Client: The target is a DUF7424 domain-containing protein from Salmonella: MKKYLTIAAVSLLLSGCKVGVEADVNTDELQSTEQKEVSADLNFEVGSCSSSEDSRVESDGLLKIKSKIPTIFKNAEYVDCYTKNFDSFAHFKIPVSVGVMQKDKPFKNDVYLYSYGSIMAGIGAKKELISRIRQAERDIPSGMDFGITVNVNKGTKPFPKTITLLGVFADKDYPVPVGNLDFNMKKVALTLSDVSVQSLLEDGAVPFMVKPEYFDVFKGKD

The starting minibinder is: MSEEELIEYLVELRLKDNDKEDIKQIAKAAAKHLVSYFKKNGVDLKYIISELEDAADKDSEFEVEGIILYFKNGKLYVRQKPPQ

Consultant: All structures and binding effects here are computed predictions that would need confirming by experiment.

Client: In the binder's helix 2, H33 touches target L166, G167, P177 and V195 and hydrogen-bonds to S196. Binder E61, in strand 1, has no stable contact. Give me a call on H33N with E61M: keep, cut, or indifferent?

Consultant: Keep; predicted binding improves, and this mutant becomes the current lead. N33 leaves target L166 but hydrogen-bonds to both S193 and S196, while binder M61 stays off the interface. The compact amide probably suits those serines, though the paired substitutions prevent assigning credit.

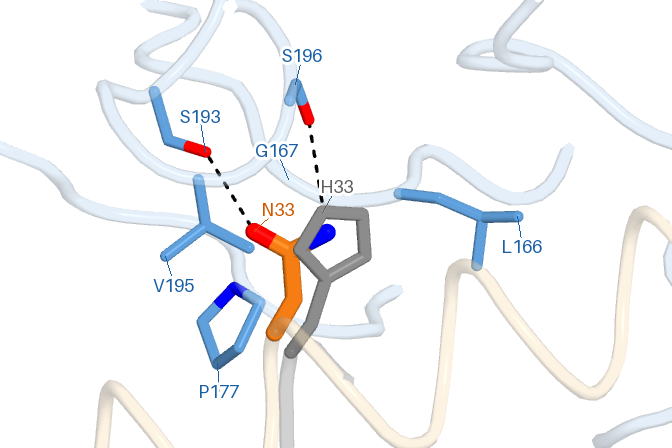
H33N beside target L166, G167, P177, S193, V195 and S196, with the old side chain gray, the new one orange and target residues blue. Only one of the repeated predictions is pictured each time, with dashes for its possible hydrogen bonds; some don't hold up in repeat predictions, and the text doesn't count them.

Client: Binder R14, in helix 1, touches target Y214 and hydrogen-bonds to its backbone. Binder K32, in helix 2, forms salt bridges with target E202 and D203. Characterise the effect of R14E with K32F.

Consultant: Neutral: modelled binding is about the same, so the current lead stays. E14 only grazes target Y214 and F215, and F32 brushes target V195 and S199. The lost polar contacts appear dispensable.

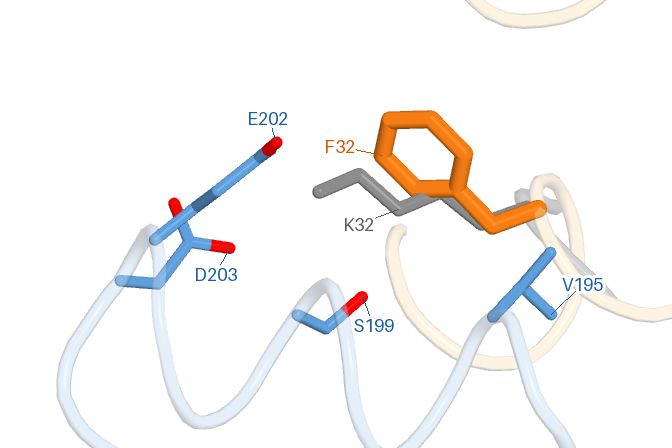
K32F beside target V195, S199, E202 and D203.

Client: In the binder's helix 2, K28 pairs with target D203, and L34 rests against target V178. Briefly: K28G with L34F, and binding?

Consultant: They impair it severely in the prediction. G28 loses the salt bridge. F34 still meets target V178, but binder V78 loses that contact, and binder N33 loses its hydrogen bond to target S196. Glycine may destabilise the helix, or the larger ring may crowd its neighbours.

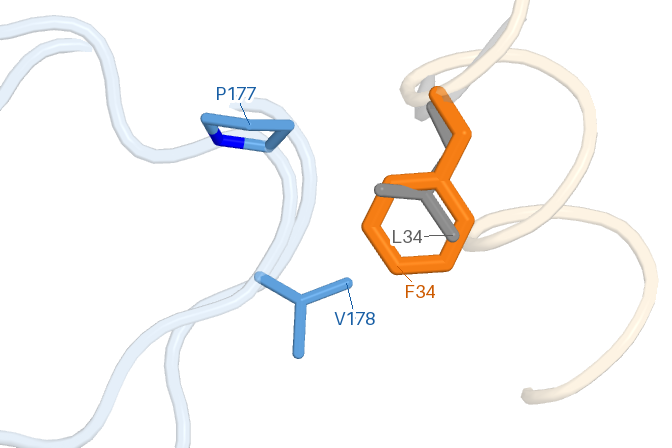
L34F beside target P177 and V178.

Client: Binder Y9, in helix 1, has no lasting contact, and K72, in strand 2, grazes target V217. Should Y9L with K72D be considered a gain-of-binding mutant?

Consultant: No, predicted binding is essentially unchanged, and neither is retained. L9 stays off the target. D72 forms a salt bridge with target K219, while binder Y70 loses a hydrogen bond to the backbone of target V217, so the changes may cancel.

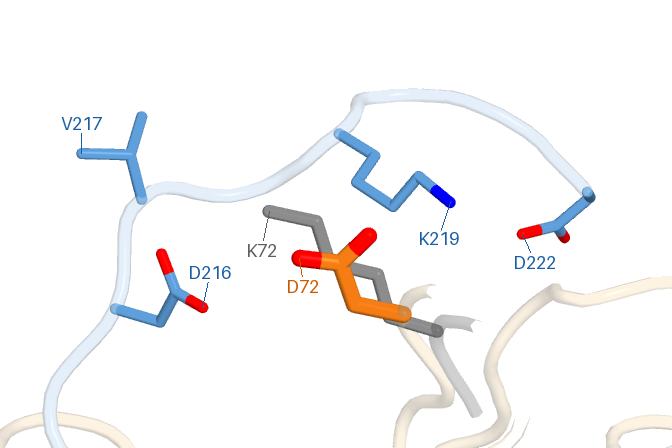
K72D beside target D216, V217, K219 and D222.

Client: In the binder's helix 2, A30 lies against target F215, and K32 pairs with target E202 and D203. Keep, cut, or indifferent on A30D with K32F?

Consultant: Cut; computed binding is far worse, with no reliable bound arrangement to read contacts from. K32F is tolerated alongside R14E, so suspicion falls on A30D, which would push a charge against a nonpolar ring.

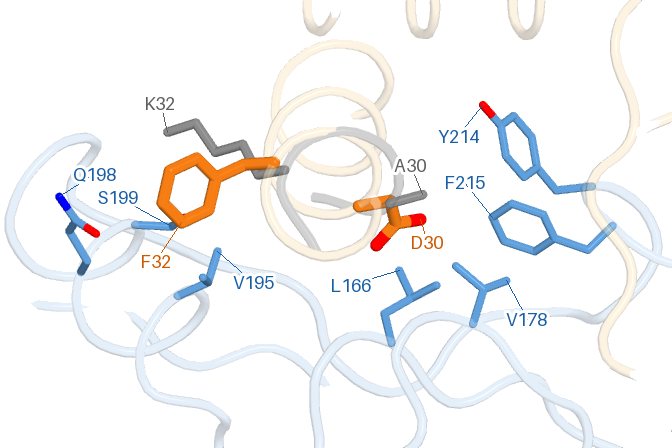
A30D and K32F laid onto the earlier design's pose, with target L166, V178, V195, Q198, S199, Y214 and F215.

Client: Binder V11, in helix 1, has no stable contact, and A29, in helix 2, touches target P207. How would you characterise V11I with A29T?

Consultant: Favourable: predicted binding improves, making this the current lead. I11 stays off the interface, while T29 reaches target L166 and V206 as well as P207. Binder R14 trades target Y214 for a salt bridge with E213, and binder K72 meets target F215. Branched threonine plausibly fills space that alanine leaves empty, although I11 could contribute indirectly.

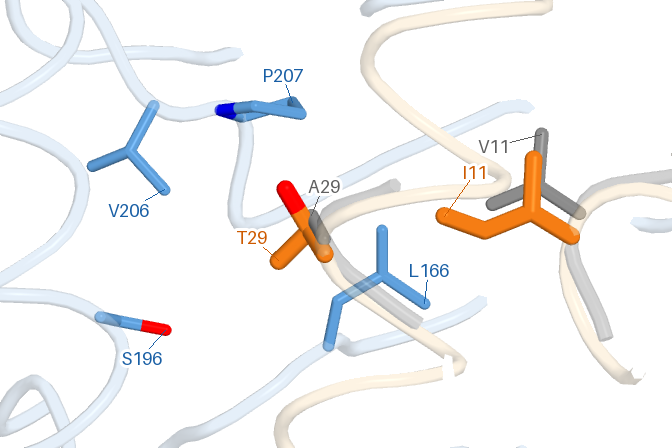
A29T and V11I, with target L166, S196, V206 and P207.

Client: Binder I68, in strand 2, contacts target F218, and binder Y77, in strand 3, contacts target E213 and F215. Briefly, what do I68E and Y77N do to binding?

Consultant: They are predicted to impair it. E68 loses steady contact, and N77 touches target D216 instead. Trading large side chains for polar ones probably uncovers the target's phenylalanines, though either substitution could dominate.

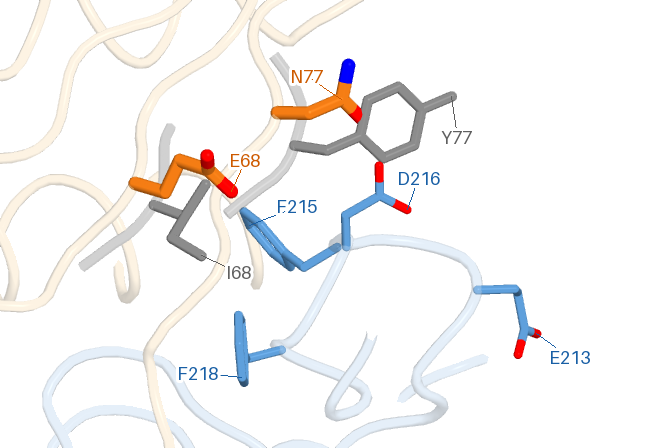
Y77N and I68E beside target E213, F215, D216 and F218.

Client: In helix 2, binder D22 touches target Y116 and I119 and hydrogen-bonds to the S118 backbone. Binder K28 pairs with target D203. Is D22A with K28M a gain-of-binding mutant?

Consultant: No, it shows a large predicted loss. A22 still touches target Y116 and I119 but loses the hydrogen bond, and M28 makes no lasting contact. Both new residues suit helices, so the missing polar interactions are the likelier cause.

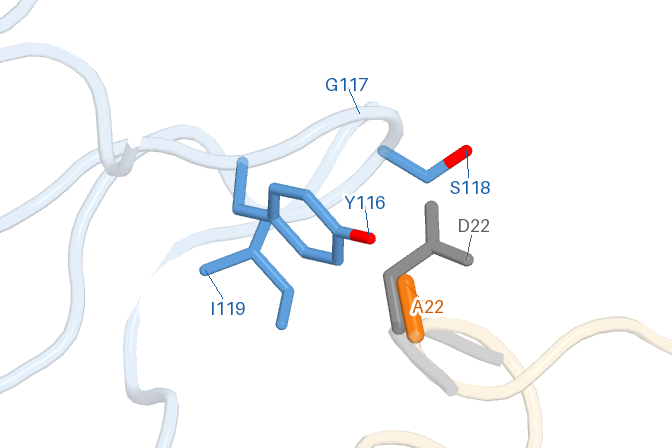
D22A beside target Y116, G117, S118 and I119.

Client: Binder K20 sits in a loop without a stable contact, and R79, in strand 3, forms a salt bridge with target D222. Your call on K20E with R79K?

Consultant: Indifferent; modelled binding is flat, and the current lead stands. E20 stays off the target, and K79 gives up the bridge, merely brushing target V178, F215, D216 and F218. That bridge seems to contribute little.

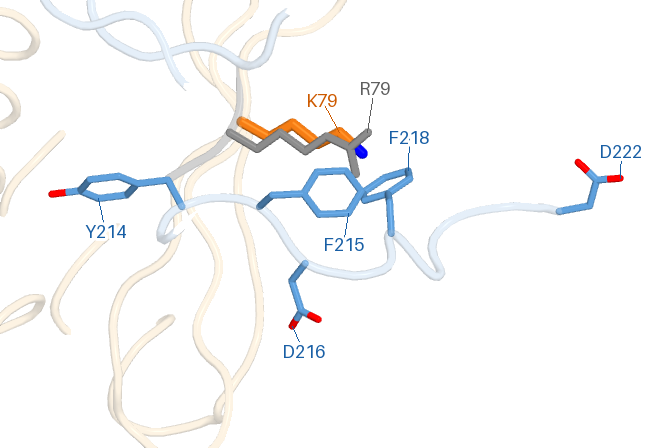
R79K beside target Y214, F215, D216, F218 and D222.

Client: Binder L34, in helix 2, meets target V178, and binder K72, in strand 2, meets target F215. Characterise L34K with K72E.

Consultant: Strongly unfavourable: predicted binding suffers, and the mutant cannot be placed on the target with confidence. An acid at binder position 72 is tolerated in the earlier K72D mutant, so I suspect L34K, which puts a charge at a hydrophobic contact.

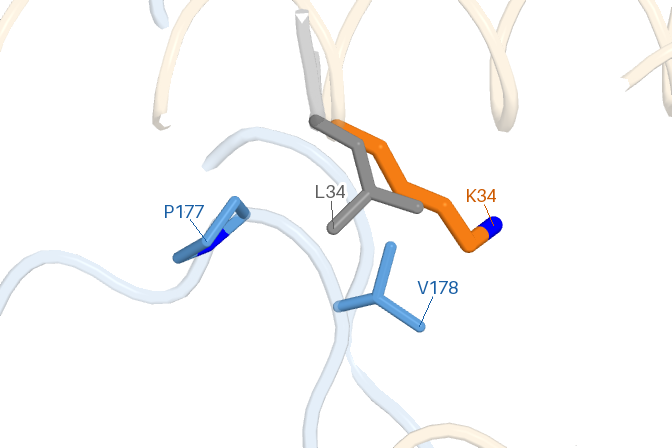
L34K laid onto the earlier design's pose, with target P177 and V178.

Client: In helix 2, binder D22 touches target Y116 and I119 and bonds to the S118 backbone. Binder I26 sits against target S118, I119, L166 and V210. Briefly: D22E with I26L?

Consultant: They impair computed binding. E22 hydrogen-bonds to target S118 but leaves Y116 and I119. L26 exchanges target S118 and L166 for P207, Y214 and F215, and binder T29 loses target V206. Even conservative changes in length and branching may shift how this helix sits.

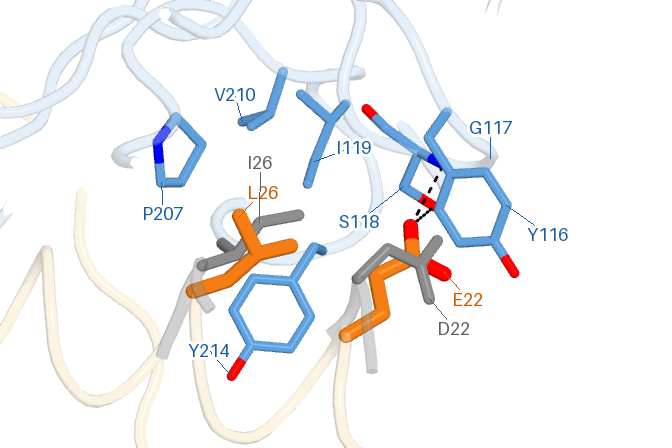
I26L and D22E beside target Y116, G117, S118, I119, P207, V210 and Y214.

Client: Binder N33, in helix 2, touches target G167, P177 and V195 and hydrogen-bonds to S193 and S196. Binder P83, in a loop, touches target Y174. Does N33Y with P83L count as a gain of binding?

Consultant: No, predicted binding falls sharply. Y33 occupies the same site without either hydrogen bond, and L83 moves to target P175. Binder L34 and Y37 also lose target V178 and P177, respectively. Tyrosine may be too bulky here, though P83L could share the blame.

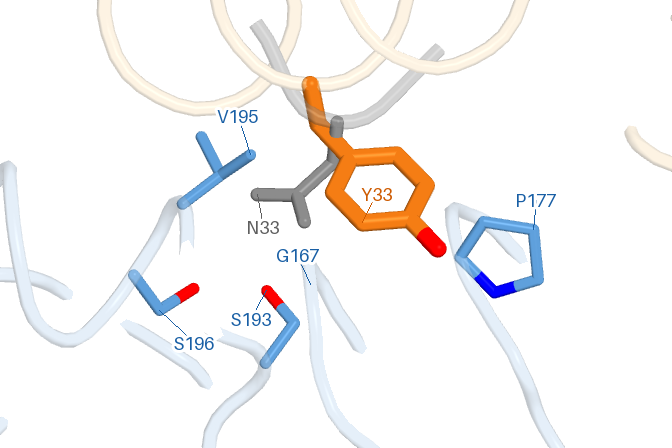
N33Y beside target G167, P177, S193, V195 and S196.

Client: Binder Q25, in helix 2, contacts target I119 and P207. Binder Q80, in strand 3, touches target V176 and hydrogen-bonds to the P175 backbone. Keep, cut, or indifferent on Q25N with Q80M?

Consultant: Indifferent; expected binding is level, so neither is carried forward. The shorter N25 only skims its old partners. M80 loses the hydrogen bond but lies against target V176 and P177, and that nonpolar contact may compensate.

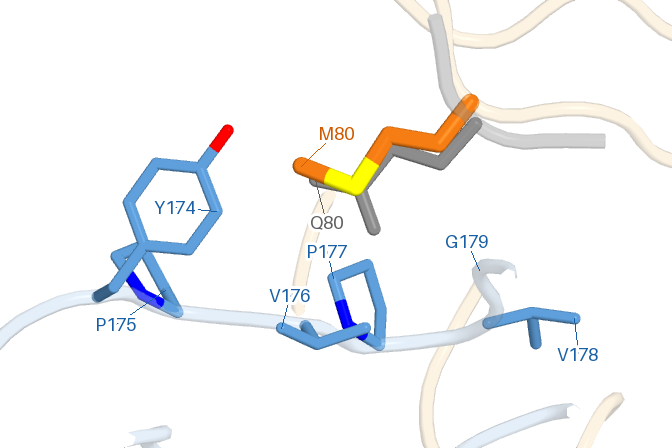
Q80M beside target Y174, P175, V176, P177, V178 and G179.

Client: In the binder's helix 2, K28 pairs with target D203, and Y37 rests on target P177. Characterise the effect of K28Y with Y37K.

Consultant: Unfavourable: modelled binding suffers greatly, and no trustworthy complex emerges. Tyrosine cannot form the salt bridge, and lysine has no ring to lay against proline, so either loss could be responsible.

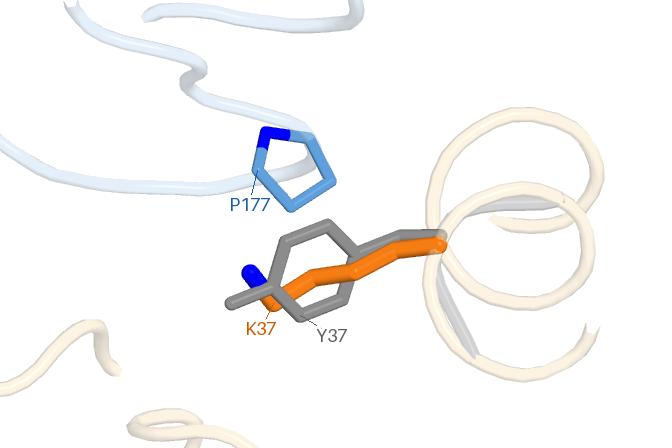
Y37K laid onto the earlier design's pose, with target P177.

Client: Binder T29, in helix 2, contacts target L166, V206 and P207. Binder R79, in strand 3, pairs with target D222. In brief, T29I with R79Y?

Consultant: No appreciable effect on predicted binding, so the current lead stays. I29 keeps those contacts and adds target S196, while Y79 swaps the salt bridge for contact with target F218. The hydroxyl of binder T29 appears unnecessary.

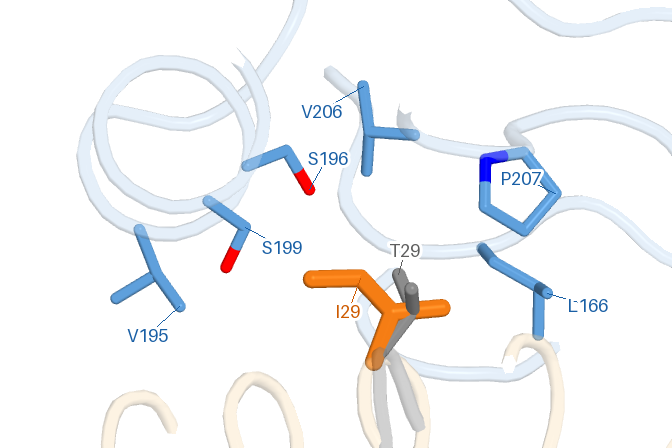
T29I beside target L166, V195, S196, S199, V206 and P207.

Client: Binder S36, in helix 2, grazes target V195. Binder Q80, in strand 3, touches target V176 and bonds to the P175 backbone. Should S36K with Q80D be considered a gain-of-binding mutant?

Consultant: No, it is predicted to lose binding. K36 settles against target V195, but D80 abandons both partners for target G179, and binder P83 loses target Y174. Short, charged aspartate probably replaces neither glutamine's hydrogen bond nor methionine's packing, although K36 may also matter.

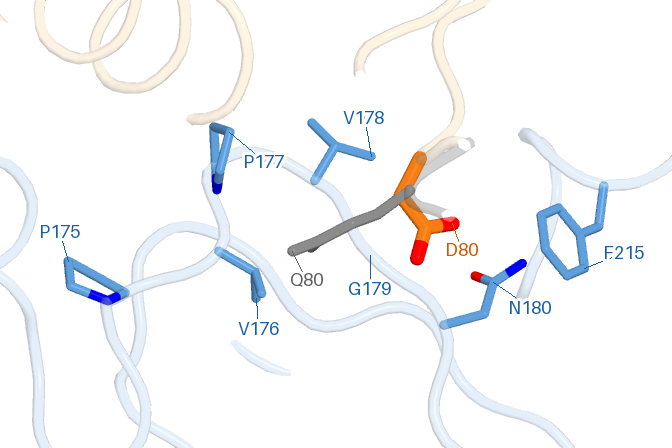
Q80D beside target P175, V176, P177, V178, G179, N180 and F215.

Client: Binder I67, in strand 2, lightly touches target P177 and V178. Binder Y77, in strand 3, contacts target E213 and F215. What is your call on I67R with Y77F?

Consultant: Cut; computed binding worsens. R67 meets target P177 and hydrogen-bonds to the V178 backbone, while F77 shifts to target Y214 and V217. Binder Q80 loses its bond to target P175, and binder R14 its bridge to target E213. The rearrangement may cost more than the new bond supplies.

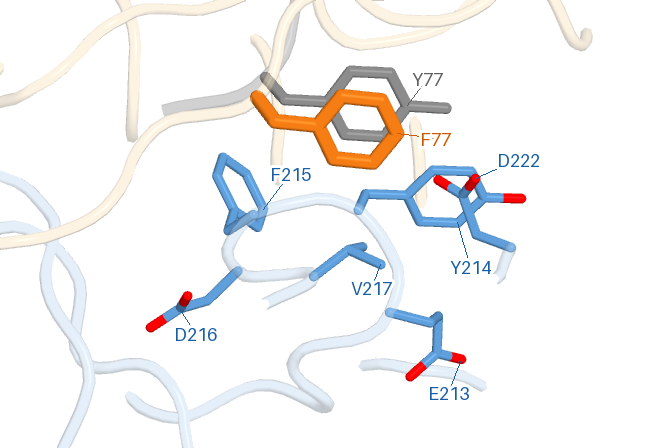
Y77F beside target E213, Y214, F215, D216, V217 and D222.

Client: In helix 2, binder T29 contacts target L166, V206 and P207, and binder S36 brushes target V195. Characterise T29V with S36D.

Consultant: Neutral: predicted binding hardly moves, and neither is kept. V29 holds the same partners, and D36 rests against target V195. Valine resembles threonine in outline, again suggesting that shape matters most at binder position 29.

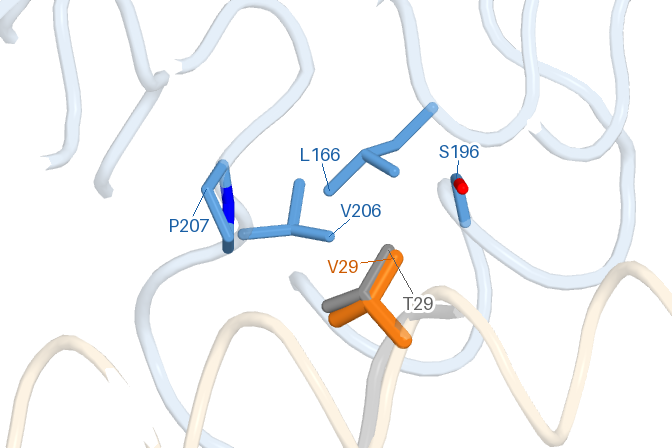
T29V beside target L166, S196, V206 and P207.

Client: Which design comes out best overall?

Consultant: The one carrying V11I, A29T, H33N and E61M. It is predicted to bind far better than the start, with a confidently modelled interface: MSEEELIEYLIELRLKDNDKEDIKQIAKTAAKNLVSYFKKNGVDLKYIISELEDAADKDSMFEVEGIILYFKNGKLYVRQKPPQ

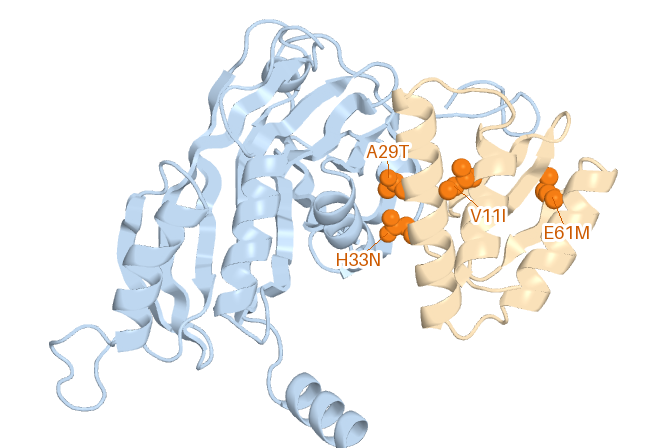
The whole final complex, with the target pale blue, the binder pale orange and side chains that differ from the start as orange spheres.

Client: What does this target want from a binder?

Consultant: The predictions favour an interface carried by the binder's helix 2, though paired substitutions make each position's role an inference. They favour a branched residue at 29, whether threonine, valine or isoleucine, against target L166, V206 and P207, and a compact amide at 33 for target S193 and S196. Binder D22 suits the backbone of target S118, and binder K28 suits target D203. Every mutant replacing K28 fares far worse.

The preferred nonpolar contacts place binder I26 against target I119 and V210, binder L34 against target V178, and binder Y37 against target P177. From the binder's strands, I68 and Y77 cover target F218 and F215, while position 80 accepts glutamine or methionine beside target V176.

The predictions argue against charges at binder positions 30, 34, 37 and 68, aspartate at 80, a bulky ring at 33, and replacing Y77. Salt bridges from binder K32 and R79 appear optional, and an added polar bond seems to offer little when it displaces existing contacts.